Side-chain swaps in an antibody against a bacterial carrier domain-containing protein

The target is a bacterial carrier domain-containing protein: MERKILLAELNSIFSDVFDNENLKISETTTSADVEGWDSLAHITLIAEIEEAFKMKFMMKDVIGMKNVGEMLDIIERETA

The starting antibody Fv, with each chain numbered sequentially: VH: QVQLQESGPGLVKPSETLSLTCTVSGFSFENMHYHWVRQAPGKGLEWLGVIYEFAIVNYNTPFTSRLTISVDTSKNQFSLKLSSVTAADTAVYYCARGFFRIISHWGQGTLVTVSS VL: EIVLTQSPDFQSVTPKEKVTITCRASQSVGTRLHWYQQKPDQSPKLLIKHASKLMSGIPSRFSGSGSGTDFTLTINSLEAEDAATYYCQQSHDYPPTFGQGTKLEIK

Predicted complex (target, then binder):
């Protein structure tokens, strides 16, 4: 799956989780850039991504990811 | 406010192609998923398919050989073509918008009758 | 595909009473279960997403609960305008599927 398609699908998941139809994410987006992205929302987001892409994040990745770009890198690695 | 409006012929002959267009005010394709759902008279809701960014589609299995969903972003429209129709395809057809398999906004619906 | 079975198919109810509608999934859907209201001659309207999250503008008399395979929509003091058909819908897998509907009428 091309990275731009993956980002588009990811944006749709973010819009649902954060109840914001105007939310646009980019590879540099961090939790500080998205209102409501606390620890609970992060776990919810991870669970929705795992189901959507039929993959699992390792705990080190959940804790260590810094932005959406790293999230995309992990998804590409785990779905290759 | 987003609004969706179905348009197209209300009567289609058996074996022909049903063709509908949805015009969307406030069209945004980047993070939105656009759906077609139908409802036979007196029956429940049946999901037909979705189109989203880069013209990626997903069709309900019974329709994969007959259904085409397409988009024209320059006109703020997406479309449905259902080939080889029968009386069983008579229904109210809804266009809709949402995020990731959840439908949040629906058009008003248009009745399409398949009859000789 | 995931089959959703609602109960009851039909219920005649008195205003101000509590109404409970159930939805059972043929396999676990987590909390990826949503509720729609369709009034006569109208389009469906999303009431509740993710089992229990009430959509903006929906009266607080509506609530939802459940996870896995068993889900409940509750109307806590029915109003006349709540006469409608209610559908559950799962977003767990493609194709998204709907329950067969529960029709509520006023006595």
């Amino acid at each position: 799956m091309e990275r731009k398609i993956l980002l588009a699908e990811l944006n749709s998941i973010f819009s649902d989780v954060f109840d914001n139809e105007n939310l646009k994410i980019s590879e540099t987006t961090t939790s500080a850039d998205v209102e409501g992205w606390d620890s609970l929302a992060h776990i919810t987001l991870i669970a929705e991504i795992e189901e959507a892409f039929k993959m699992k994040f390792m705990m080190k990745d959940v804790i260590g990811m810094k932005n959406v770009g790293e999230m995309l890198d992990i998804i590409e690695r785990e779905t290759a | 406010q987003v609004q969706l409006q179905e348009s197209g012929p209300g009567l289609v002959k058996p074996s022909e192609t049903l063709s509908l267009t949805c015009t969307v005010s406030g069209f945004s394709f980047e993070n939105m998923h656009y759906h077609w759902v139908r409802q036979a008279p007196g029956k429940g809701l049946e999901w037909l398919g979705v189109i989203y960014e880069f013209a990626i589609v997903n069709y309900n299995t019974p329709f994969t050989s007959r259904l085409t969903i397409s988009v024209d972003t320059s006109k703020n429209q997406f479309s449905l073509k259902l080939s080889s129709v029968t009386a069983a395809d008579t229904a109210v057809y809804y266009c809709a918008r949402g995020f990731f398999r959840i439908i949040s906004h629906w058009g008003q619906g248009t009745l399409v009758t398949v009859s000789s | 595909e995931i089959v959703l079975t609602q109960s009851p198919d039909f219920q005649s109810v008195t205003p101000k009473e509590k109404v409970t509608i159930t939805c059972r999934a043929s396999q676990s859907v987590g909390t990826r279960l949503h509720w729609y209201q369709q009034k006569p001659d109208q389009s469906p309207k999303l009431l509740i997403k993710h089992a229990s999250k009430l959509m903006s503008g929906i009266p607080s008399r509506f609530s939802g609960s459940g996870s896995g395979t068993d889900f409940t929509l509750t109307i806590n003091s029915l109003e006349a305008e709540d006469a409608a058909t209610y559908y559950c819908q799962q977003s767990h897998d493609y194709p998204p599927t709907f329950g067969q509907g529960t029709k509520l009428e006023i006595k």

All structures and binding outcomes here are predicted by computation, and none is measured in a laboratory.

Step 1. What does heavy Asn31→Leu do in CDR-H1? Prediction: The variant is about level with the starting design by the score. Heavy Asn31 rests against target Asn11 and hydrogen bonds with target Ser12, Ser15 and the Glu21 backbone. Leucine gives up those bonds and lies against target Ala8 and Asn11, while heavy His105 gains a hydrogen bond to target Glu21. The gains may offset the losses, and the starting design remains the current lead.

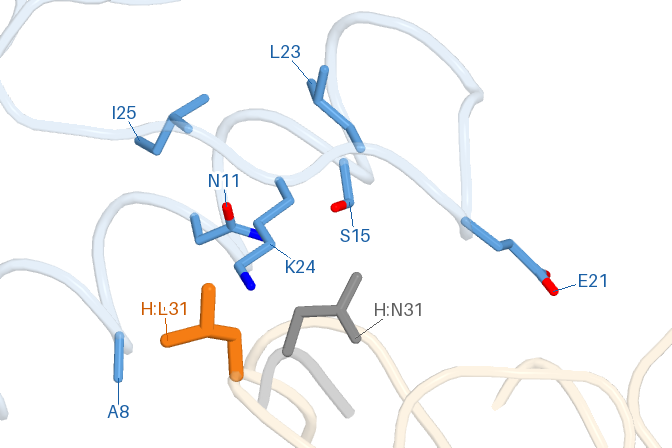
Heavy Asn31→Leu near target Ala8, Asn11, Ser15 and Glu21, with the old side chain in gray, the new one in orange and target residues in blue. The close-ups each come from a single predicted structure, whose polar contacts are dashed; the discussion ignores those that don't recur across predictions.

Step 2. How do heavy Phe99→Gln and heavy Arg101→Phe fare together in CDR-H3? Prediction: This design is expected to be a far weaker binder. In the current lead, heavy Phe99 spreads across target Ser15, Asp16 and Glu21, whereas heavy Arg101 only grazes target Ala52. The variant cannot be placed reliably on the target, so its contacts are unknown. Losing the ring at heavy 99 is a plausible cause, but the two swaps cannot be judged separately.

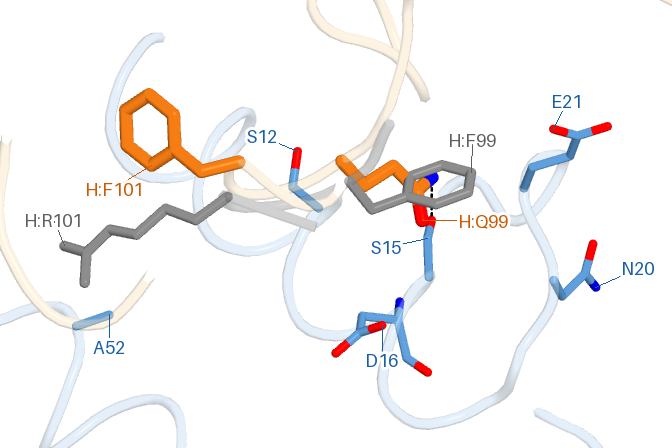
Heavy Phe99→Gln and Arg101→Phe, with target Ser15, Asp16, Glu21 and Ala52.

Step 3. What follows from heavy Phe54→Glu in CDR-H2 with light Lys49→Glu in the framework? Prediction: By the score, the pair is far inferior. Heavy Phe54 ordinarily covers target Lys4 and Ile5, and light Lys49 forms salt bridges with target Asp16 and Asp19. No dependable arrangement emerges for the variant. One glutamate would put a charge against a hydrophobic isoleucine and the other would face two acids, so either could be responsible.

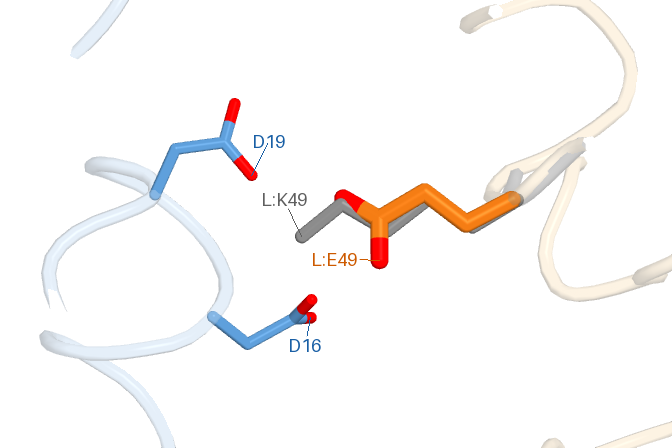
Light Lys49→Glu beside target Asp16 and Asp19, with the variant laid onto the earlier design's pose.

Step 4. Does heavy Met32→Ile in CDR-H1 make a difference? Prediction: Binding is expected to stay about the same. Methionine touches target Glu21, while the shorter, branched isoleucine makes no lasting contact. Elsewhere, heavy Phe99 reaches target Ser12 and heavy His105 hydrogen bonds to target Glu21, but heavy Asn31 loses its bond to target Ser15. The methionine contact appears dispensable, though the swap is not adopted.

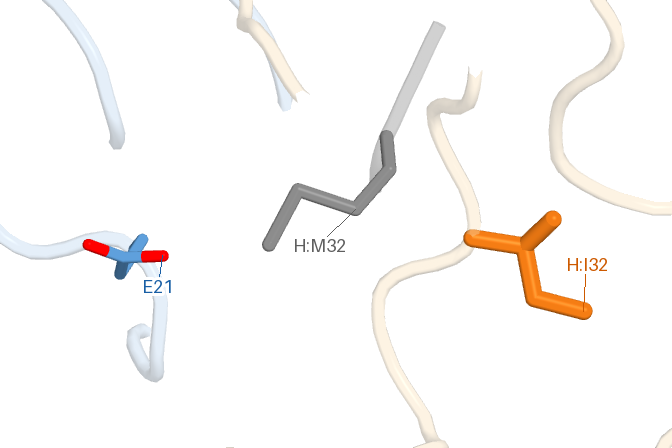
Heavy Met32→Ile next to target Glu21.

Step 5. What happens with heavy Glu53→Phe in CDR-H2 and light Asp93→Tyr in CDR-L3? Prediction: A much weaker binder is expected. Heavy Glu53 sits against target Ala8, and light Asp93 pairs with target Lys54 while lying near the like charge of target Glu51. With both acids replaced, the antibody has no trustworthy placement. The larger rings may crowd the interface, or the lost salt bridge may matter, but neither idea can be checked against new contacts.

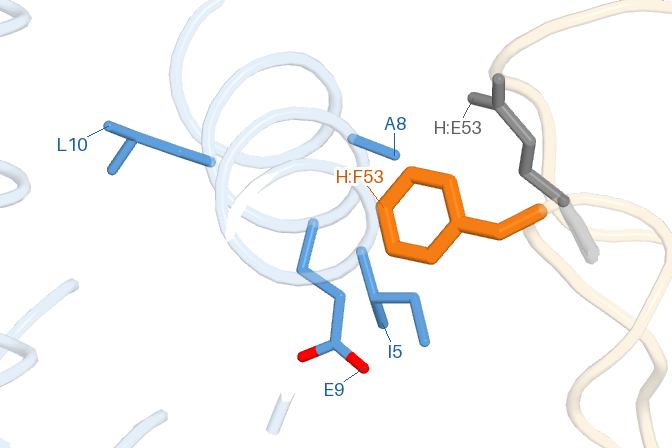
Heavy Glu53→Phe near target Ile5, Ala8 and Glu9, with the variant superimposed on the earlier design's pose.

Step 6. How does light Arg32→Asn in CDR-L1 compare? Prediction: It is neither superior nor inferior by the score, and the current lead stands. Arginine forms a salt bridge with target Glu48 and leans on target Glu51. The shorter, neutral asparagine instead hydrogen bonds to target Glu51, and light Asp93 no longer sits close to that acid. The new bond and reduced repulsion may make up for the missing bridge.

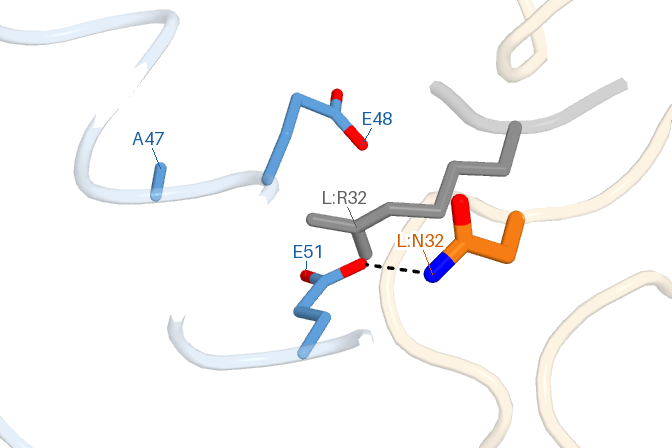
Light Arg32→Asn with target Ala47, Glu48 and Glu51.

Step 7. What is the effect of heavy Ser104→Lys in CDR-H3? Prediction: The variant is expected to be a stronger binder, and it becomes the current lead. Serine has no stable contact with the target, whereas the long, positive lysine forms a salt bridge with Glu21 in a target loop. Heavy His33 also trades its contact with target Ser12 for a hydrogen bond to target Glu9, and heavy Asn31 loses its bonds to target Ser15 and the Glu21 backbone. The benefit could come from the new bridge, from the accompanying rearrangement, or from both.

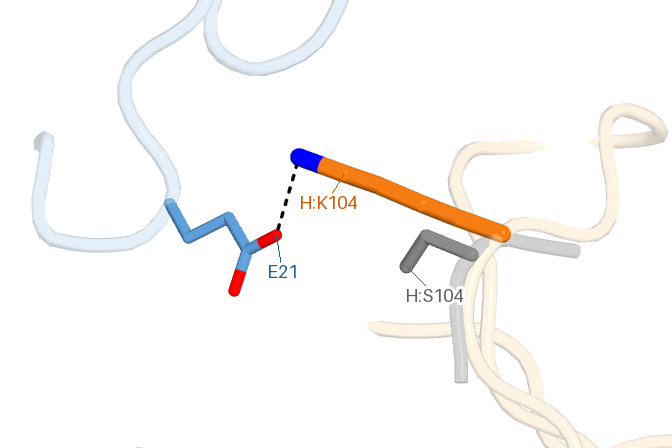
Heavy Ser104→Lys beside target Glu21.

Step 8. What does heavy Tyr52→Asn do in CDR-H2? Prediction: This design is far superior by the score and takes over as the current lead, keeping heavy Lys104. Tyrosine presses against target Glu9, which the small asparagine scarcely reaches. Target Ala8 now meets heavy Asn31 and Phe54 in place of heavy Glu53, and heavy Lys104 settles against target Glu21. Removing a bulky ring may let the neighboring residues fit the target helix better, although these modest contact changes do not fully explain so large a gain.

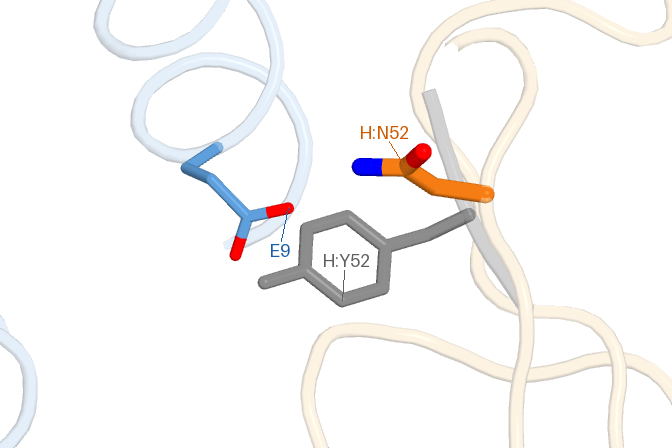
Heavy Tyr52→Asn beside target Glu9.

Step 9. How does heavy Asn31→Leu behave in this new setting? Prediction: Here it is expected to give a weaker binder, so asparagine stays. Heavy Asn31 now touches target Ala8 and Asn11 and hydrogen bonds to the latter. Leucine keeps both neighbors and adds target Lys24, but it cannot make that bond, and heavy Phe99 loses contact with target Asp16. In step 1, leucine brought a new contact with target Ala8. Asparagine already supplies that here, which may leave less to offset the lost hydrogen bonding.

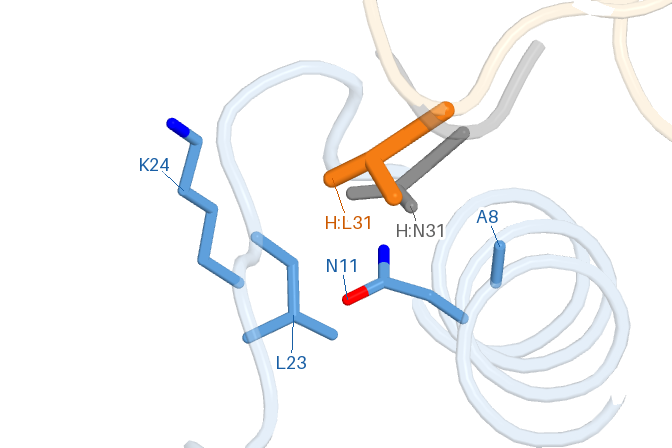
Heavy Asn31→Leu among target Ala8, Asn11, Leu23 and Lys24.

Step 10. What comes of pairing heavy Phe100→His with heavy Lys104→Arg in CDR-H3? Prediction: The score puts the pair about even with the current lead, and neither swap is kept. Histidine preserves phenylalanine's backbone hydrogen bond to target Ser12 and its contact with target Ala52, and it also reaches target Ile13. Arginine, though still positive, loses the salt bridge and only brushes target Glu21. Both swaps may be neutral, or their effects may cancel.

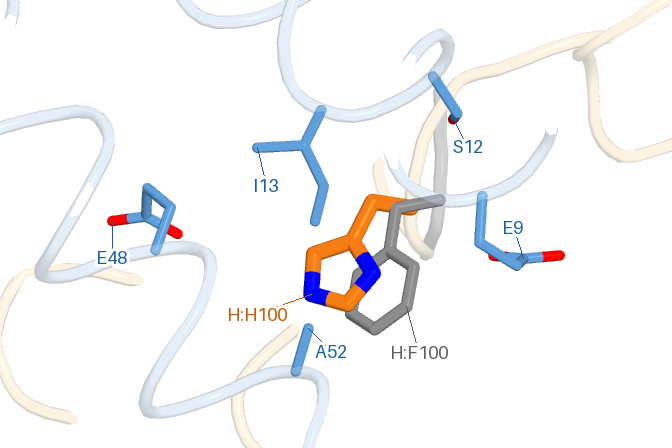
Heavy Phe100→His with target Ser12, Ile13 and Ala52.

Step 11. What about heavy Lys104→Ala alone? Prediction: An equally strong binder, roughly, is expected, and lysine is retained. Alanine cannot form the salt bridge and hardly meets target Glu21, but heavy His105 now lies against that residue. Heavy Phe99 also exchanges target Ser15 for Ser12. The bridge therefore seems unnecessary in this setting, which cautions against crediting the gain in step 7 to charge alone.

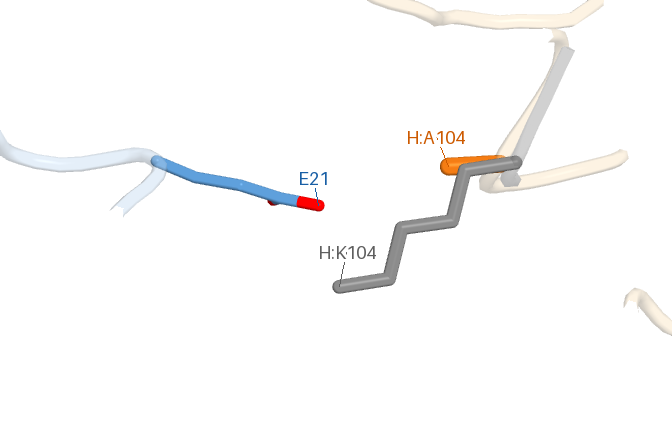
Heavy Lys104→Ala next to target Glu21.

Step 12. Does heavy Arg101→Lys in CDR-H3 shift the result? Prediction: By the score, the two designs are comparable, so arginine stays. It only skims target Ala52, and lysine finds no consistent partner on the target. A swap that preserves charge at such a lightly engaged position probably has little to disturb.

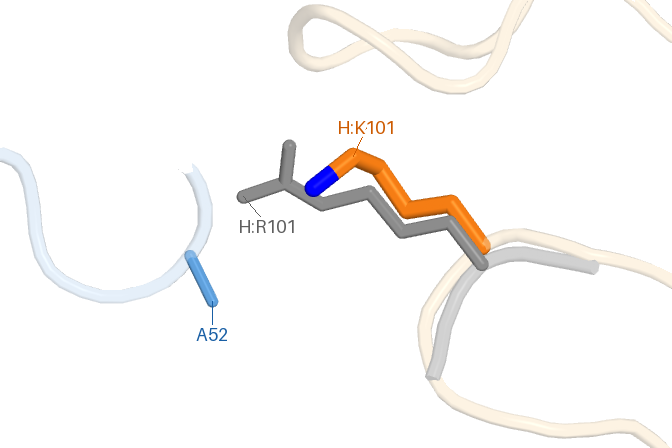
Heavy Arg101→Lys near target Ala52.

Step 13. How do light Arg32→His in CDR-L1 and light His92→Lys in CDR-L3 work together? Prediction: Expected binding is essentially unchanged, as is the current lead. Histidine at light 32 still touches target Glu51 but lacks arginine's salt bridge to target Glu48. Lysine at light 92 replaces a hydrogen bond to target Glu51 with a salt bridge, while approaching the like charge of target Lys54. Light Lys53 also loses its bridge to target Asp19. These electrostatic changes may roughly balance.

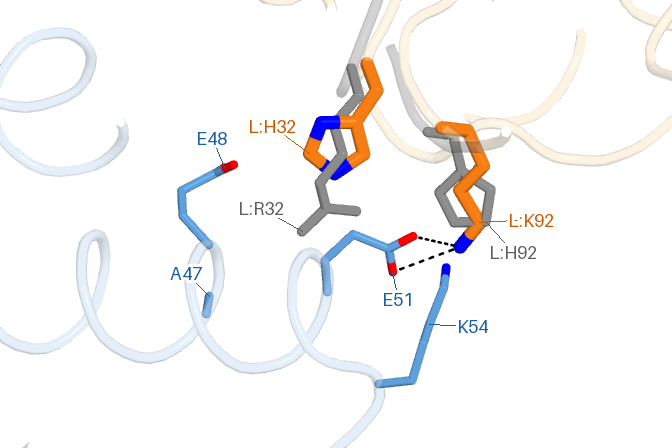
Light His92→Lys and Arg32→His with target Glu48, Glu51 and Lys54.

Step 14. What does the framework swap light Lys49→Asn do? Prediction: The result is inferior by the score and is set aside. Lysine forms salt bridges with target Asp16 and Asp19 and hydrogen bonds to the backbone of the former. Asparagine manages only a hydrogen bond to target Asp16, and heavy Lys104 fits less closely against target Glu21. This acidic patch seems to favor a long, positive side chain, a reading consistent with step 3.

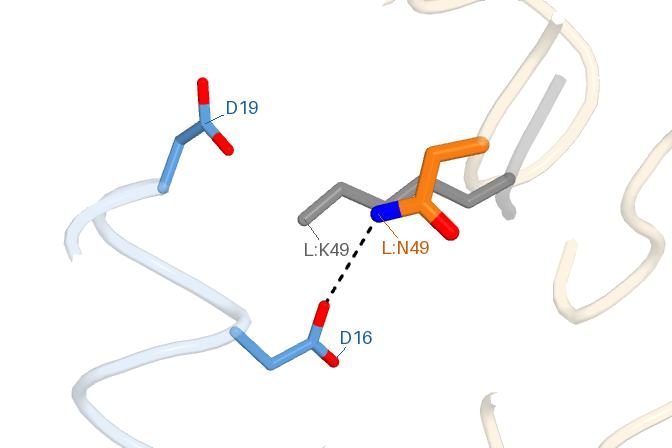
Light Lys49→Asn facing target Asp16 and Asp19.

Step 15. Where does light His92→Ser leave the design? Prediction: It is expected to bind about as strongly as the current lead, which keeps its histidine. That residue both rests on target Glu51 and hydrogen bonds to it, while serine retains just the bond. Together with step 13, this suggests that several polar side chains can serve here and that the ring adds little.

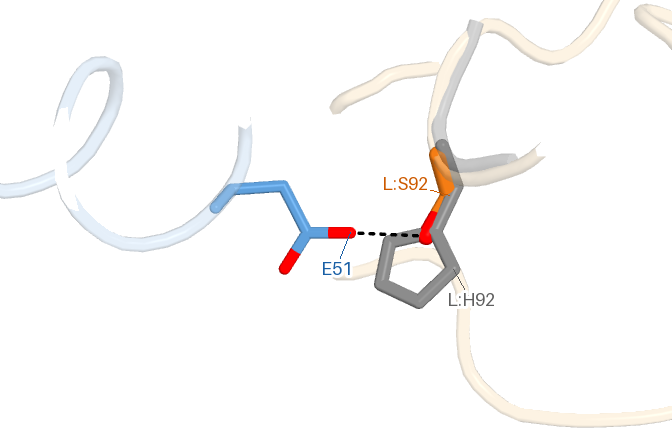
Light His92→Ser beside target Glu51.

Step 16. What happens when heavy Phe99→Trp accompanies light Lys49→Leu? Prediction: The combination is expected to be a far weaker binder. Tryptophan keeps phenylalanine's contacts with target Ser15, Asp16 and Glu21 and adds target Ser12. Leucine makes only glancing contact with target Asp16, giving up lysine's salt bridges and hydrogen bond. New contacts elsewhere, including a hydrogen bond from heavy Asn52 to target Glu9, do not rescue the design. Step 14 makes the lost lysine a likely contributor, but tryptophan's bulk may also cost something.

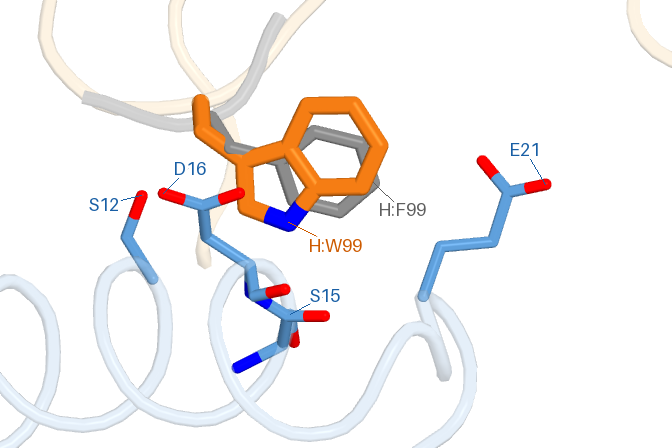
Heavy Phe99→Trp with target Ser12, Ser15, Asp16 and Glu21.

Step 17. How do the adjacent swaps heavy Phe99→Pro and heavy Phe100→His fare? Prediction: The variant is superior by the score, and both swaps pass into the current lead. Proline stays against target Ser15 and Asp16 but lets go of target Glu21. Histidine keeps the backbone hydrogen bond to target Ser12 and the contact with target Ala52, and it also nestles against target Ser12 and Ile13. Heavy Ile102 now meets target Asp16, while light His92 parts from target Glu51. Proline may hold CDR-H3 in a shape that suits the helix, but neither swap is tested alone, so the credit belongs to the pair.

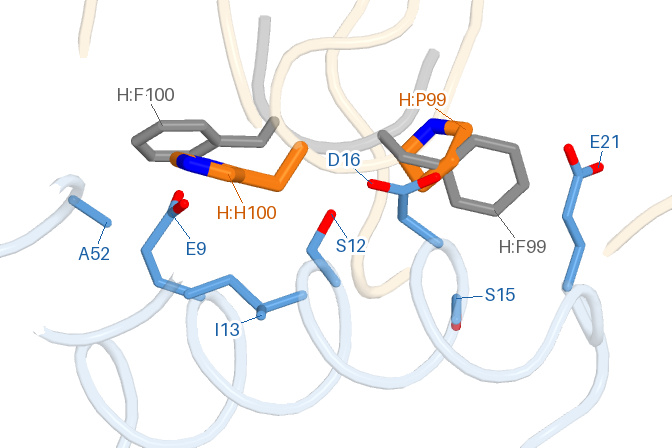
Heavy Phe99→Pro and Phe100→His with target Ser12, Ile13, Ser15, Asp16 and Ala52.

Step 18. What results from heavy His33→Lys in CDR-H1 with heavy Ala55→Gly in CDR-H2? Prediction: A binder of similar strength is expected, and the pair is not carried forward. Lysine turns histidine's hydrogen bond with target Glu9 into a salt bridge, and heavy 55 has no regular target contact in either form. Light His50 comes to rest on target Asp16, while heavy His100 loses target Ala52. These exchanges apparently bring no net benefit.

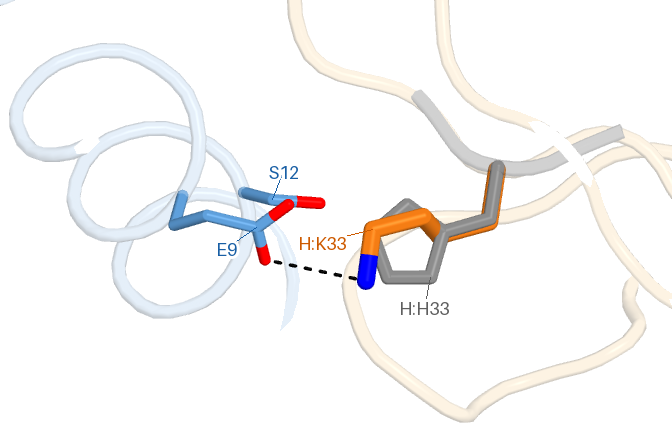
Heavy His33→Lys near target Glu9 and Ser12.

The best design overall is the one from step 17, which carries heavy Tyr52→Asn, Phe99→Pro, Phe100→His and Ser104→Lys. It is expected to be a far stronger binder than the starting antibody, and its interface is modelled with confidence.

Its sequence is: VH: QVQLQESGPGLVKPSETLSLTCTVSGFSFENMHYHWVRQAPGKGLEWLGVINEFAIVNYNTPFTSRLTISVDTSKNQFSLKLSSVTAADTAVYYCARGPHRIIKHWGQGTLVTVSS VL: EIVLTQSPDFQSVTPKEKVTITCRASQSVGTRLHWYQQKPDQSPKLLIKHASKLMSGIPSRFSGSGSGTDFTLTINSLEAEDAATYYCQQSHDYPPTFGQGTKLEIK

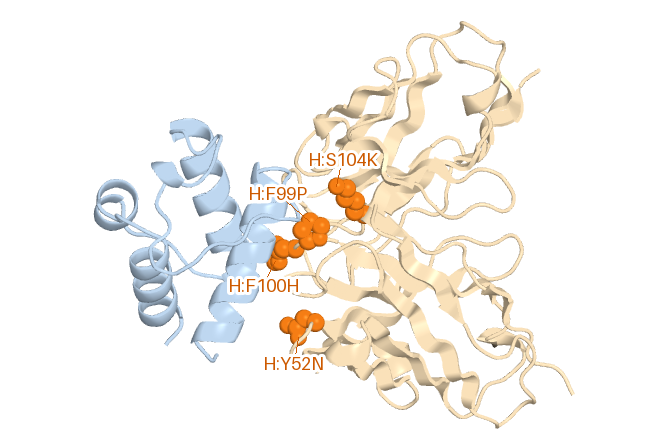
The whole final complex, with the target in pale blue, the binder in pale orange and the side chains that differ from the start as orange spheres.

What does this target want from a binder? Along the helical face from target Lys4 to Asp16, the predictions favor close fit combined with hydrogen bonding. Hydrophobic heavy Phe54 and Ile56 cover target Ile5, while polar heavy Asn31 and His33 bond to target Asn11 and Glu9, respectively. At heavy 52, the small asparagine is strongly preferred to tyrosine. In CDR-H3, heavy Pro99 and His100 are favored as a pair, covering target Ser12, Ile13, Ser15, Asp16 and Ala52.

Among the charged contacts, the predictions most clearly favor lysine at light 49, opposite target Asp16 and Asp19. Target Glu21 pairs with heavy Arg97 and Lys104. Lysine is preferred to serine at heavy 104, although alanine does about as well once heavy Asn52 is present. Light 32 and 92, near target Glu48 and Glu51, tolerate the polar alternatives tried, and an added salt bridge is no guarantee of stronger predicted binding.

The predictions argue against removing the positive charge at light 49, and against leucine at heavy 31 in a design with heavy Asn52 and Lys104. They also strongly disfavor heavy Gln99 with heavy Phe101, heavy Glu54 with light Glu49, heavy Phe53 with light Tyr93, and heavy Trp99 with light Leu49, each judged only as a pair.